The target is an immunoglobulin domain-containing protein from the allis shad, Alosa alosa, and the sequence used here may cover just one of its domains.

Target sequence: MFLVLFLMSFGTFHVHSVLSKPEQVTAYEGDTVTLHSRGNTTWTLSRIQWAIFQNDTLIATYQTGDLETDLIWSYKGRLTLNTTTGDLQIKNVTRKDNKSYSVLLMDNNNDQYNHDIQLNVRGETGPRS

The site consists mostly of strands, with neighboring loops and a little helix, and faces a helical minibinder of 93 residues.

Starting binder: MDPELEAKLEKYRRKLEGEPEARAAARELYRKFLSGEFDSDEDRANEAVDEIVRRYREEAGPRMSSRAYFLLRVFAAIVKRLVHERLEERAAQ

This is the structural model for those sequences.
Amino acid sequence: MFLVLFLMSFGTFHVHSVLSKPEQVTAYEGDTVTLHSRGNTTWTLSRIQWAIFQNDTLIATYQTGDLETDLIWSYKGRLTLNTTTGDLQIKNVTRKDNKSYSVLLMDNNNDQYNHDIQLNVRGETGPRS
Amino acid sequence: MDPELEAKLEKYRRKLEGEPEARAAARELYRKFLSGEFDSDEDRANEAVDEIVRRYREEAGPRMSSRAYFLLRVFAAIVKRLVHERLEERAAQ
């Protein structure tokens, strides 16, 4: 928790506000899931960066004609990036995809937008019900 | 070894030579990749690459532009990919 420092410096309400839950997305193993960037739809996107929140590892990027969706071997062949919306599609999700993701969007005026998403991948349960 | 991925490594290596605050990190990653220092096991390699990026990012702070940090992270990801392929090739022998 890299925001614990703020708690010690500025009191409890500051940390609580920063620790608000990210958007939650639920999927089942084998699904194709779309992580929505939630960016301003009037923007013309010049840069898109999807990363694993914990370690800032880039998994999909777009900038000025350069699209990279196969940077990480465990995601190879499973990612589609919509360069108009900034949305990221993950095919054949597994429980290993159960991570927090962040997106950075930039328009052609260098305005920036960030959004965080927690992906919750559930296994399919046998026919109990 | 994937020739397209090797070409991408060179592309981003050259871009990073033009980014003063990320250049040392890129050079350290490249030298260690070429020397085989990352070729132990994949989890340790990934951690080592991530630690190098983190250390230089923390040291530079605001001096490393968002563009420089972006390029460095792409380069690091390509290094990880190439290490993965090298280790997979060795396991197949």
């Amino acid at each position: 928790m890299f925001l614990v420092l703020f708690l010690m410096s500025f009191g409890t309400f500051h940390v609580h506000s920063v620790l608000s839950k990210p958007e939650q997305v639920t999927a089942y193993e084998g699904d194709t899931v779309t992580l929505h960037s939630r960016g301003n739809t009037t923007w013309t996107l010049s840069r898109i960066q999807w990363a694993i929140f914990q370690n800032d590892t880039l998994i999909a990027t777009y900038q000025t004609g350069d699209l990279e969706t196969d940077l990480i071997w465990s995601y190879k062949g499973r990612l589609t990036l919509n360069t108009t919306t900034g949305d990221l599609q993950i095919k054949n999700v597994t429980r290993k995809d159960n991570k927090s993701y962040s997106v950075l969007l930039m328009d052609n005026n260098n305005d920036q937008y960030n959004h965080d998403i927690q992906l919750n991948v559930r296994g399919e349960t046998g026919p109990r019900s | 070894m994937d020739p397209e991925l090797e070409a991408k490594l060179e592309k981003y290596r050259r871009k990073l030579e033009g980014e003063p605050e990320a250049r040392a990190a890129a050079r350290e990653l490249y030298r260690k990749f070429l020397s085989g220092e990352f070729d132990s096991d994949e989890d340790r390699a990934n951690e080592a690459v991530d630690e190098i990026v983190r250390r230089y990012r923390e040291e530079a702070g605001p001096r490393m532009s968002s563009r420089a940090y972006f390029l460095l992270r792409v380069f690091a990801a390509i290094v990880k990919r190439l290490v993965h392929e090298r280790l997979e090739e060795r396991a197949a022998q």

Every structure and binding effect described here is computed, not measured.

On the target, the strands supply R47, Q49, D56, L58, T61, Q63, D66 and E68, the loops supply D70, L71 and K76, and the helix supplies W73. The starting binder meets the site mainly through helix 4, with help from helices 1 and 3. Each variant is made from, and compared with, the best design so far, called the parent.

The first variant changes Y to F at position 12, in helix 1, and R to S at position 67, in helix 4. The tyrosine grazes target D66 and E68, and the arginine grazes Q63. Following these mutations, the complex is predicted to be less stable, so the parent stays. No reliable binding arrangement emerges, leaving the cause unclear.

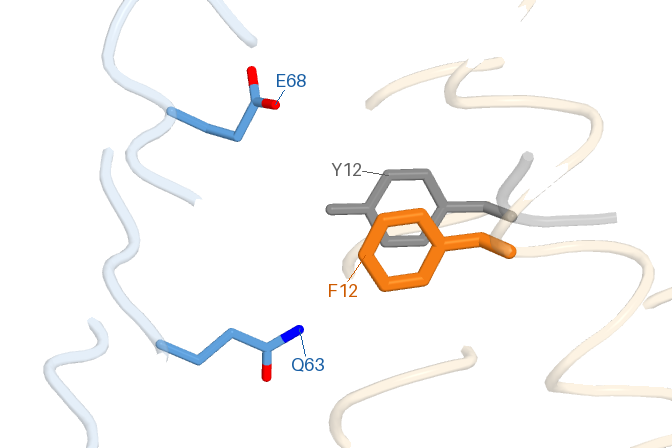
Y to F at binder position 12 near target Q63 and E68, with the old side chain in gray, the new one in orange and target residues in blue. Only one of the repeated predictions is pictured each time, with dashes for its possible hydrogen bonds; the text counts only contacts that most of the models share.

Next come K to Y at position 8 and L to E at position 71. Binder K8, in helix 1, forms salt bridges with target E68 and D70, while the binder's L71 has no lasting target contact. Honestly, this mutant looks like a step backward in the prediction, and it is dropped. Its placement is uncertain, but lost charge pairing or a new charge unsettling helix 4 could contribute.

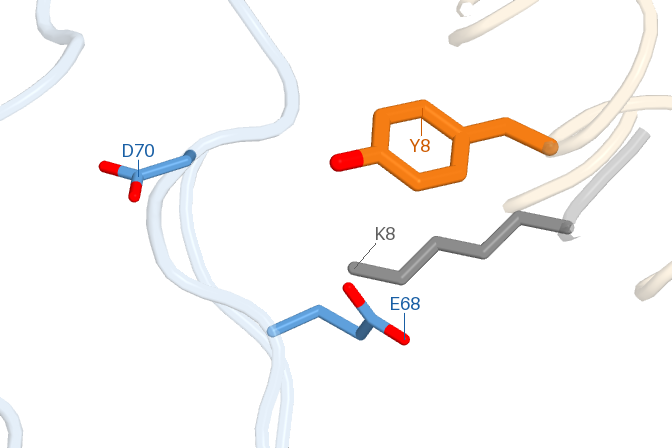
K to Y at binder position 8, with target E68 and D70.

Within helix 4, A to P at position 77 is paired with K to T at position 80. The alanine rests against target L71, and the lysine just reaches target T57. Once these mutations are introduced, the design is expected to bind more weakly, and the parent is kept. The new contacts are unresolved, though proline lacks a backbone hydrogen-bond donor and may distort the helix.

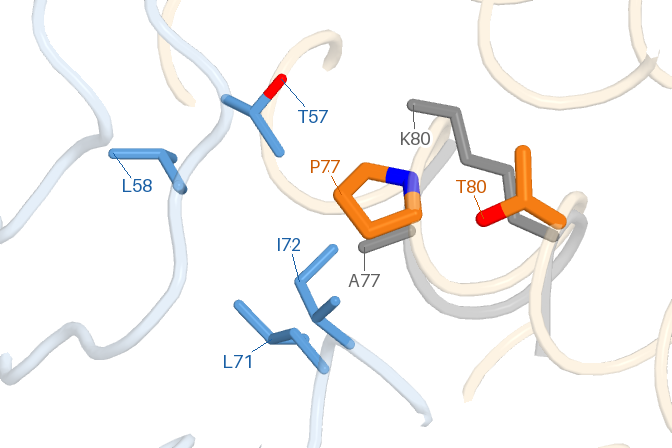
A to P at binder position 77 and K to T at position 80, with target T57, L58, L71 and I72.

Another variant carries E to K at position 42, in helix 3, and R to Y at position 73, in helix 4. The glutamate hydrogen-bonds to target W73. The arginine lies against target D56 and L58, hydrogen-bonding to Q49 and the D56 backbone. Relative to the parent, predicted binding deteriorates sharply, and neither mutation is kept. No dependable complex is obtained, but tyrosine plausibly cannot match arginine's charge and hydrogen bonding beside an aspartate.

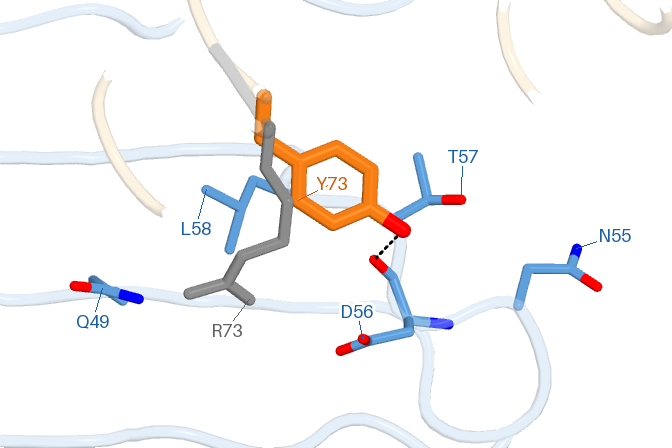
R to Y at binder position 73, with target Q49, N55, D56, T57 and L58.

K to N at position 8 replaces the lysine that pairs with target E68 and D70, while L to Y at position 71 alters a residue without steady contact. Following these mutations, the modelled complex is about equally stable, and the parent stays. Neither new residue engages the target, and binder E42 lets go of target W73. The lysine's salt bridges therefore appear dispensable.

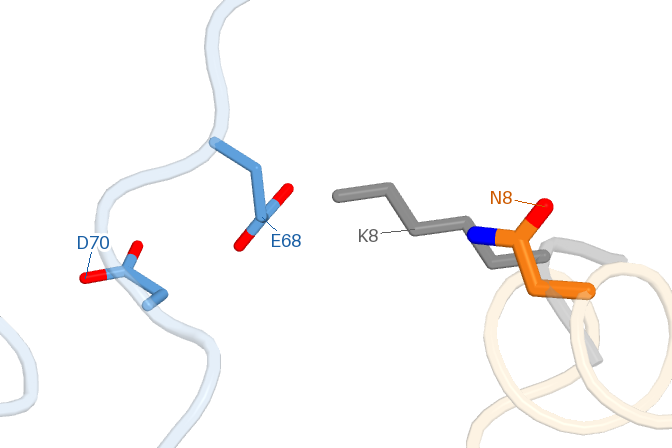
K to N at binder position 8, with target E68 and D70.

Now consider R to E at position 67 with R to I at position 81, both in helix 4. Binder R67 skims target Q63, whereas R81 bonds to the side chain and backbone of target D70 and leans on L71, I72, W73 and K76. The mutant looks like a wash in the prediction and is set aside. Binder E67 gains a salt bridge to target R47 and a hydrogen bond to Q63, while I81 retains only target L71. Gains and losses may cancel.

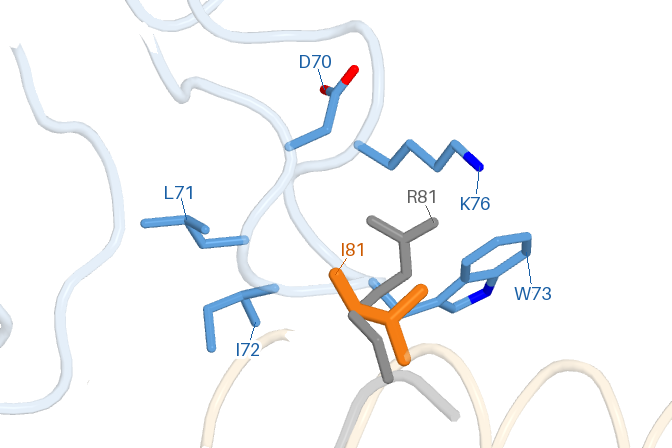
R to I at binder position 81, with target D70, L71, I72, W73 and K76.

F to Y at position 33, a helix 2 site with no regular target contact, accompanies E to D at position 42, which shortens the side chain bonded to target W73. Once both are introduced, predicted binding is neither tighter nor weaker, so the parent remains. Neither new residue holds the target, suggesting that the E42 contact contributes little.

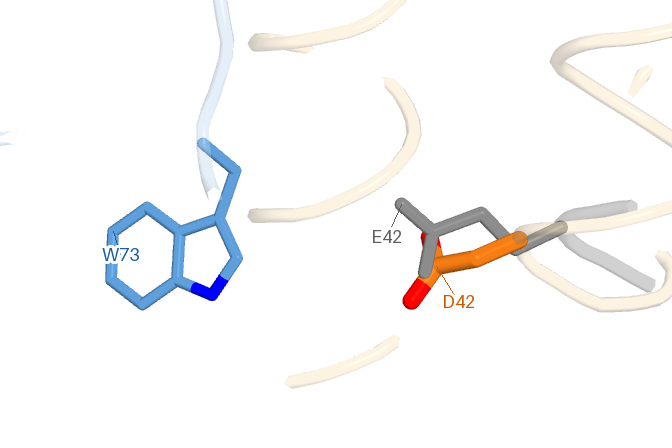
E to D at binder position 42, with target W73.

R to Y at position 73 returns, this time with A to R at position 77. The old arginine engages target Q49, D56 and L58, and the alanine meets target L71. Against the parent, computed binding deteriorates greatly, and the variant is discarded. It cannot be placed with confidence. Both variants containing Y73 fare very poorly, which points to a need for arginine, although neither isolates that mutation.

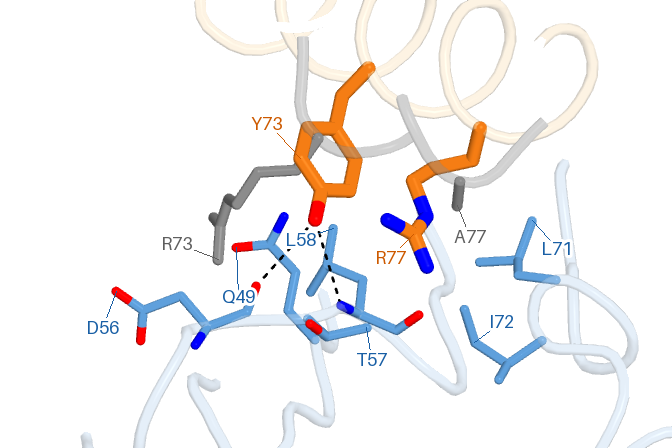
R to Y at binder position 73 and A to R at position 77, with target Q49, D56, T57, L58, L71 and I72.

The next pair is Y to D at position 12 and R to Y at position 81. Binder Y12 brushes target D66 and E68, and R81 spans the target patch from D70 to K76. Following these mutations, predicted stability is about the same, and the parent is retained. The binder shifts, with Y81 lying against target W73 and K76 and hydrogen-bonding to the latter. Binder D12 makes no steady contact, and K11 loses its bridge to target D66. The aromatic contacts may offset these losses.

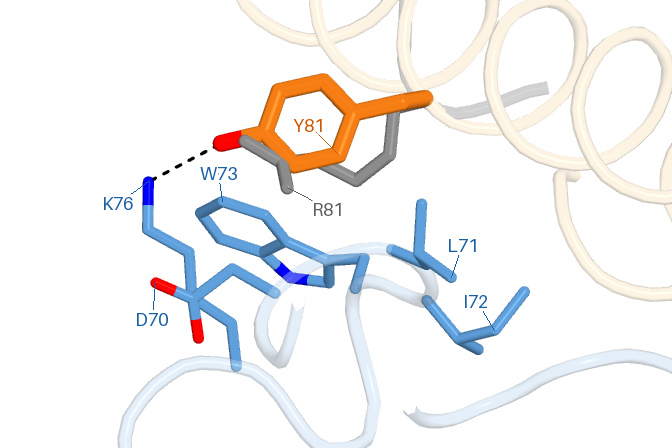
R to Y at binder position 81, with target D70, L71, I72, W73 and K76.

K to H at position 8 comes with F to L at position 70. The lysine pairs with target E68 and D70, and the phenylalanine, in helix 4, covers target Q49, L58, T61 and Q63. Honestly, this mutant looks like an improvement in the prediction, and it becomes the parent. Binder L70 keeps those neighbors and adds target R47, while H8 hydrogen-bonds to target E68. Binder Y12, K15 and S66 gain contacts with target E68, D66 and R47, respectively, though some contacts with target D56 and W73 go. The smaller leucine may let the binder settle better on the strands, but either mutation could be responsible.

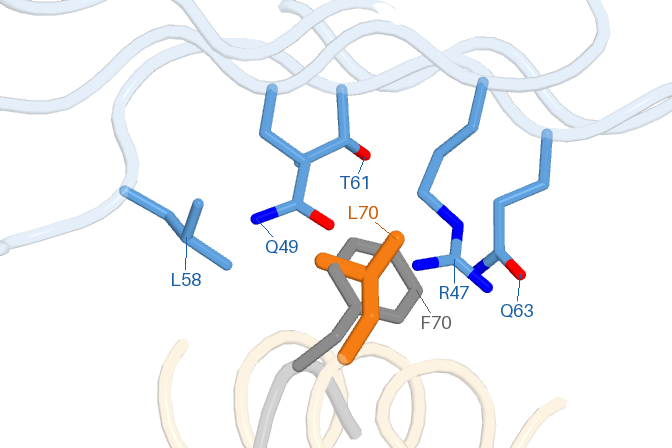
F to L at binder position 70, with target R47, Q49, L58, T61 and Q63.

This parent receives H to D at position 8 and R to S at position 67. The histidine bonds to target E68, and the arginine only skirts target R47 and Q63. Once these mutations are introduced, the design is predicted to bind more tightly, and both carry forward. Binder S67 hydrogen-bonds to target Q63 through backbone and side chain, and binder D2 gains a salt bridge to target K76. Binder D8 sits near the like-charged target E68, which does not explain a gain. Serine may fit better beside the target's positive R47, although its earlier showing alongside F12 suggests that context matters.

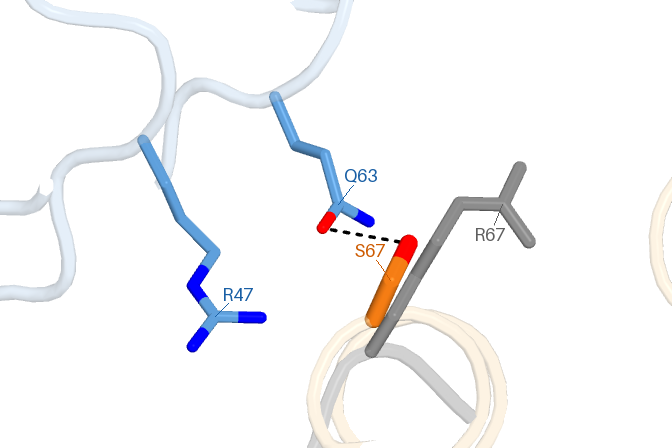
R to S at binder position 67, with target R47 and Q63.

Farther along helix 4, R to I at position 81 joins H to F at position 84. The arginine bonds to the target's D70 backbone and touches L71, I72 and W73, close to the positive K76. The histidine rests on target W73. Relative to the parent, modelled binding deteriorates severely, and both are dropped. Binder I81 touches target L71 and I72, and F84 stays on target W73, but binder S66 and S67 each lose a hydrogen bond. The mutations may disturb how the whole helix sits.

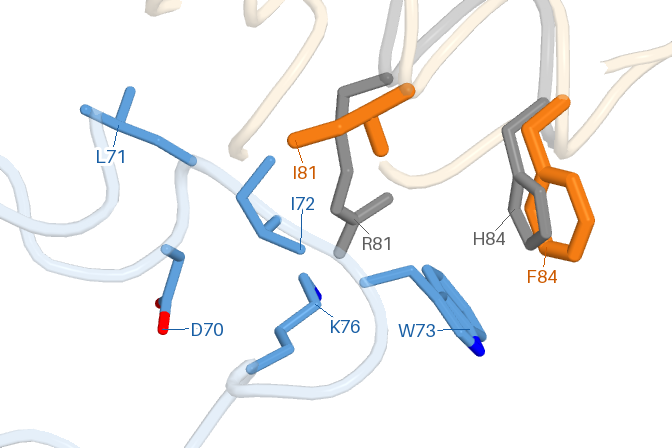
R to I at binder position 81 and H to F at position 84, with target D70, L71, I72, W73 and K76.

In helix 1, D to E at position 8 is combined with Y to D at position 12. The old aspartate lies near target E68, which the tyrosine now touches and hydrogen-bonds to. Following these mutations, the complex is predicted to be far less stable, so the parent stays. No trustworthy arrangement is found. D12 is tolerated in an earlier variant, but here it removes a firmer contact and may crowd negative charges around target E68.

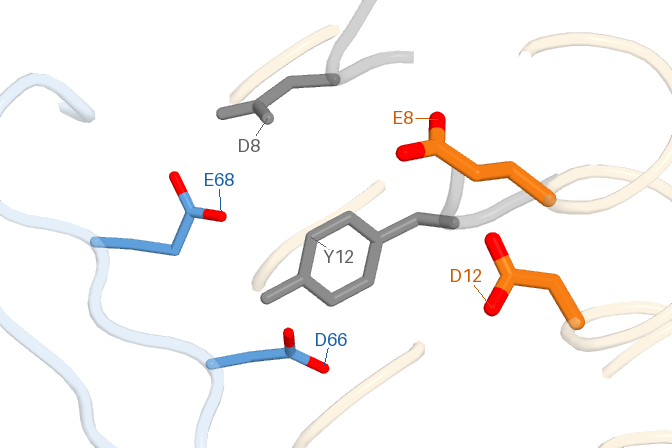
Y to D at binder position 12 and D to E at position 8, overlaid on the earlier design's pose, with target D66 and E68.

S to G at position 40 alters a loop residue with no steady target contact. With it, R to L at position 81 replaces the arginine that runs along target D70 to W73, near K76. This mutant looks like an improvement in computed binding and becomes the parent. Binder L81 nestles against target W73, while G40 stays unengaged. Leucine may relieve repulsion from target K76 while preserving the tryptophan contact. Removing the charge is no guarantee, given the isoleucine and tyrosine variants, and glycine may also contribute.

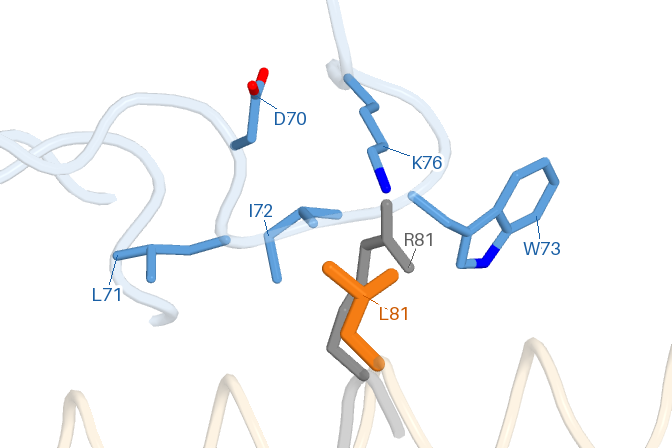
R to L at binder position 81, with target D70, L71, I72, W73 and K76.

D to K at position 8 replaces the aspartate near target E68, and V to I at position 74 enlarges a helix 4 residue resting on target T61. With both introduced, the design is expected to bind neither more tightly nor more weakly, and the parent stays. Binder K8 bridges to target E68 and I74 still meets T61, but binder S67 loses its backbone bond to target Q63. Again, a salt bridge from position 8 seems to add little.

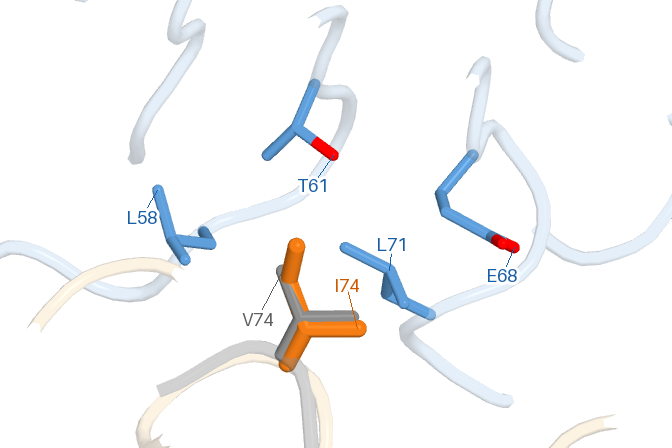
V to I at binder position 74, with target L58, T61, E68 and L71.

Another variant has E to F at position 42 and V to Y at position 74. The glutamate by now has no stable target contact, and the valine sits on target T61. Relative to the parent, predicted binding deteriorates steeply, and neither is kept. The bound geometry is uncertain, but tyrosine may be too large for a space that accepts valine or isoleucine.

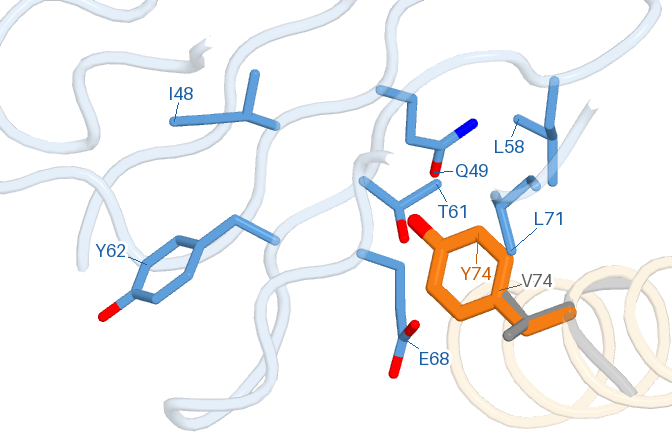
V to Y at binder position 74, overlaid on the earlier design's pose, with target I48, Q49, L58, T61, Y62, E68 and L71.

A to R at position 24, in helix 2, is tried with S to T at position 67. The alanine has no consistent target partner, while the serine hydrogen-bonds to target Q63. Following these mutations, the modelled complex is less stable, and the parent remains. Binder T67 bonds to target R47 instead, and R24 stays unengaged. Binder D2 and V74 lose target K76 and T61, respectively, although H84 gains a bond to target W73. Threonine's extra methyl group may nudge helix 4 out of place.

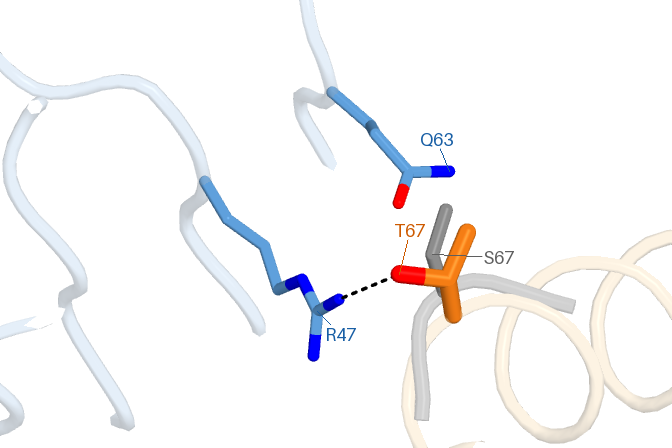
S to T at binder position 67, with target R47 and Q63.

S to W at position 66 and A to L at position 77 both enlarge helix 4 residues. The serine hydrogen-bonds to target R47, and the alanine touches target L71. Honestly, the mutant looks like a large step backward in the prediction, and it is discarded. No clear bound structure emerges, though crowding at either position is plausible.

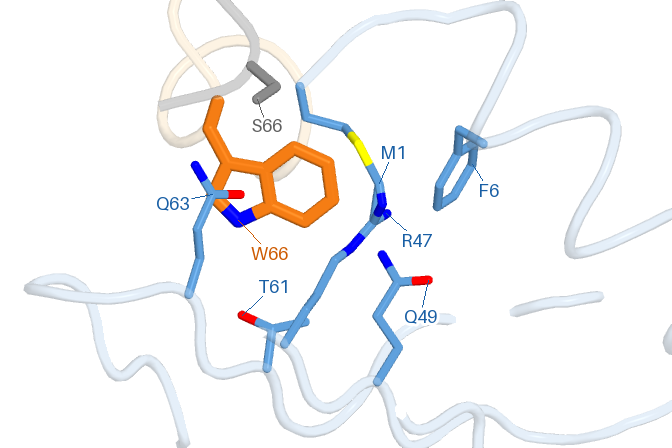
S to W at binder position 66, with target M1, F6, R47, Q49, T61 and Q63.

The best design overall carries K to D at position 8, S to G at position 40, R to S at position 67, F to L at position 70 and R to L at position 81. It is predicted to bind far better than the start, with a confidently modelled interface.

Final binder: MDPELEADLEKYRRKLEGEPEARAAARELYRKFLSGEFDGDEDRANEAVDEIVRRYREEAGPRMSSSAYLLLRVFAAIVKLLVHERLEERAAQ

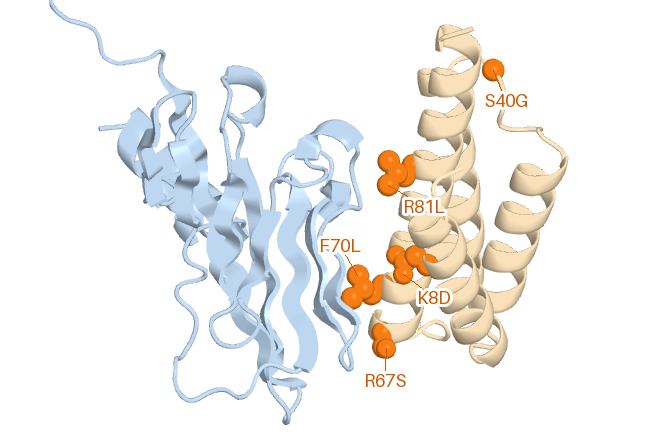
The whole final complex, with the target in pale blue, the binder in pale orange and side chains that differ from the start as orange spheres.

For this target, the predictions favor an interface carried by binder helix 4, though paired mutations make each individual preference an inference. They favor small polar residues at positions 66 and 67 for target R47 and Q63, leucine at 70 across the strands, and arginine at 73 for target D56. Valine or isoleucine at 74 suits target T61, and alanine at 77 suits target L71. Leucine at 81 and histidine at 84 meet target W73. In helix 1, binder K11, Y12 and K15 complement the target's acidic D66 and E68, while position 8 accepts several polar residues. Binder D2 and E85 pair with target K76.

The predictions argue against proline in helix 4, bulky residues at binder positions 66, 74 and 77, threonine at 67 and tyrosine at 73. They also disfavor I81 together with F84, and acidic residues at both 8 and 12.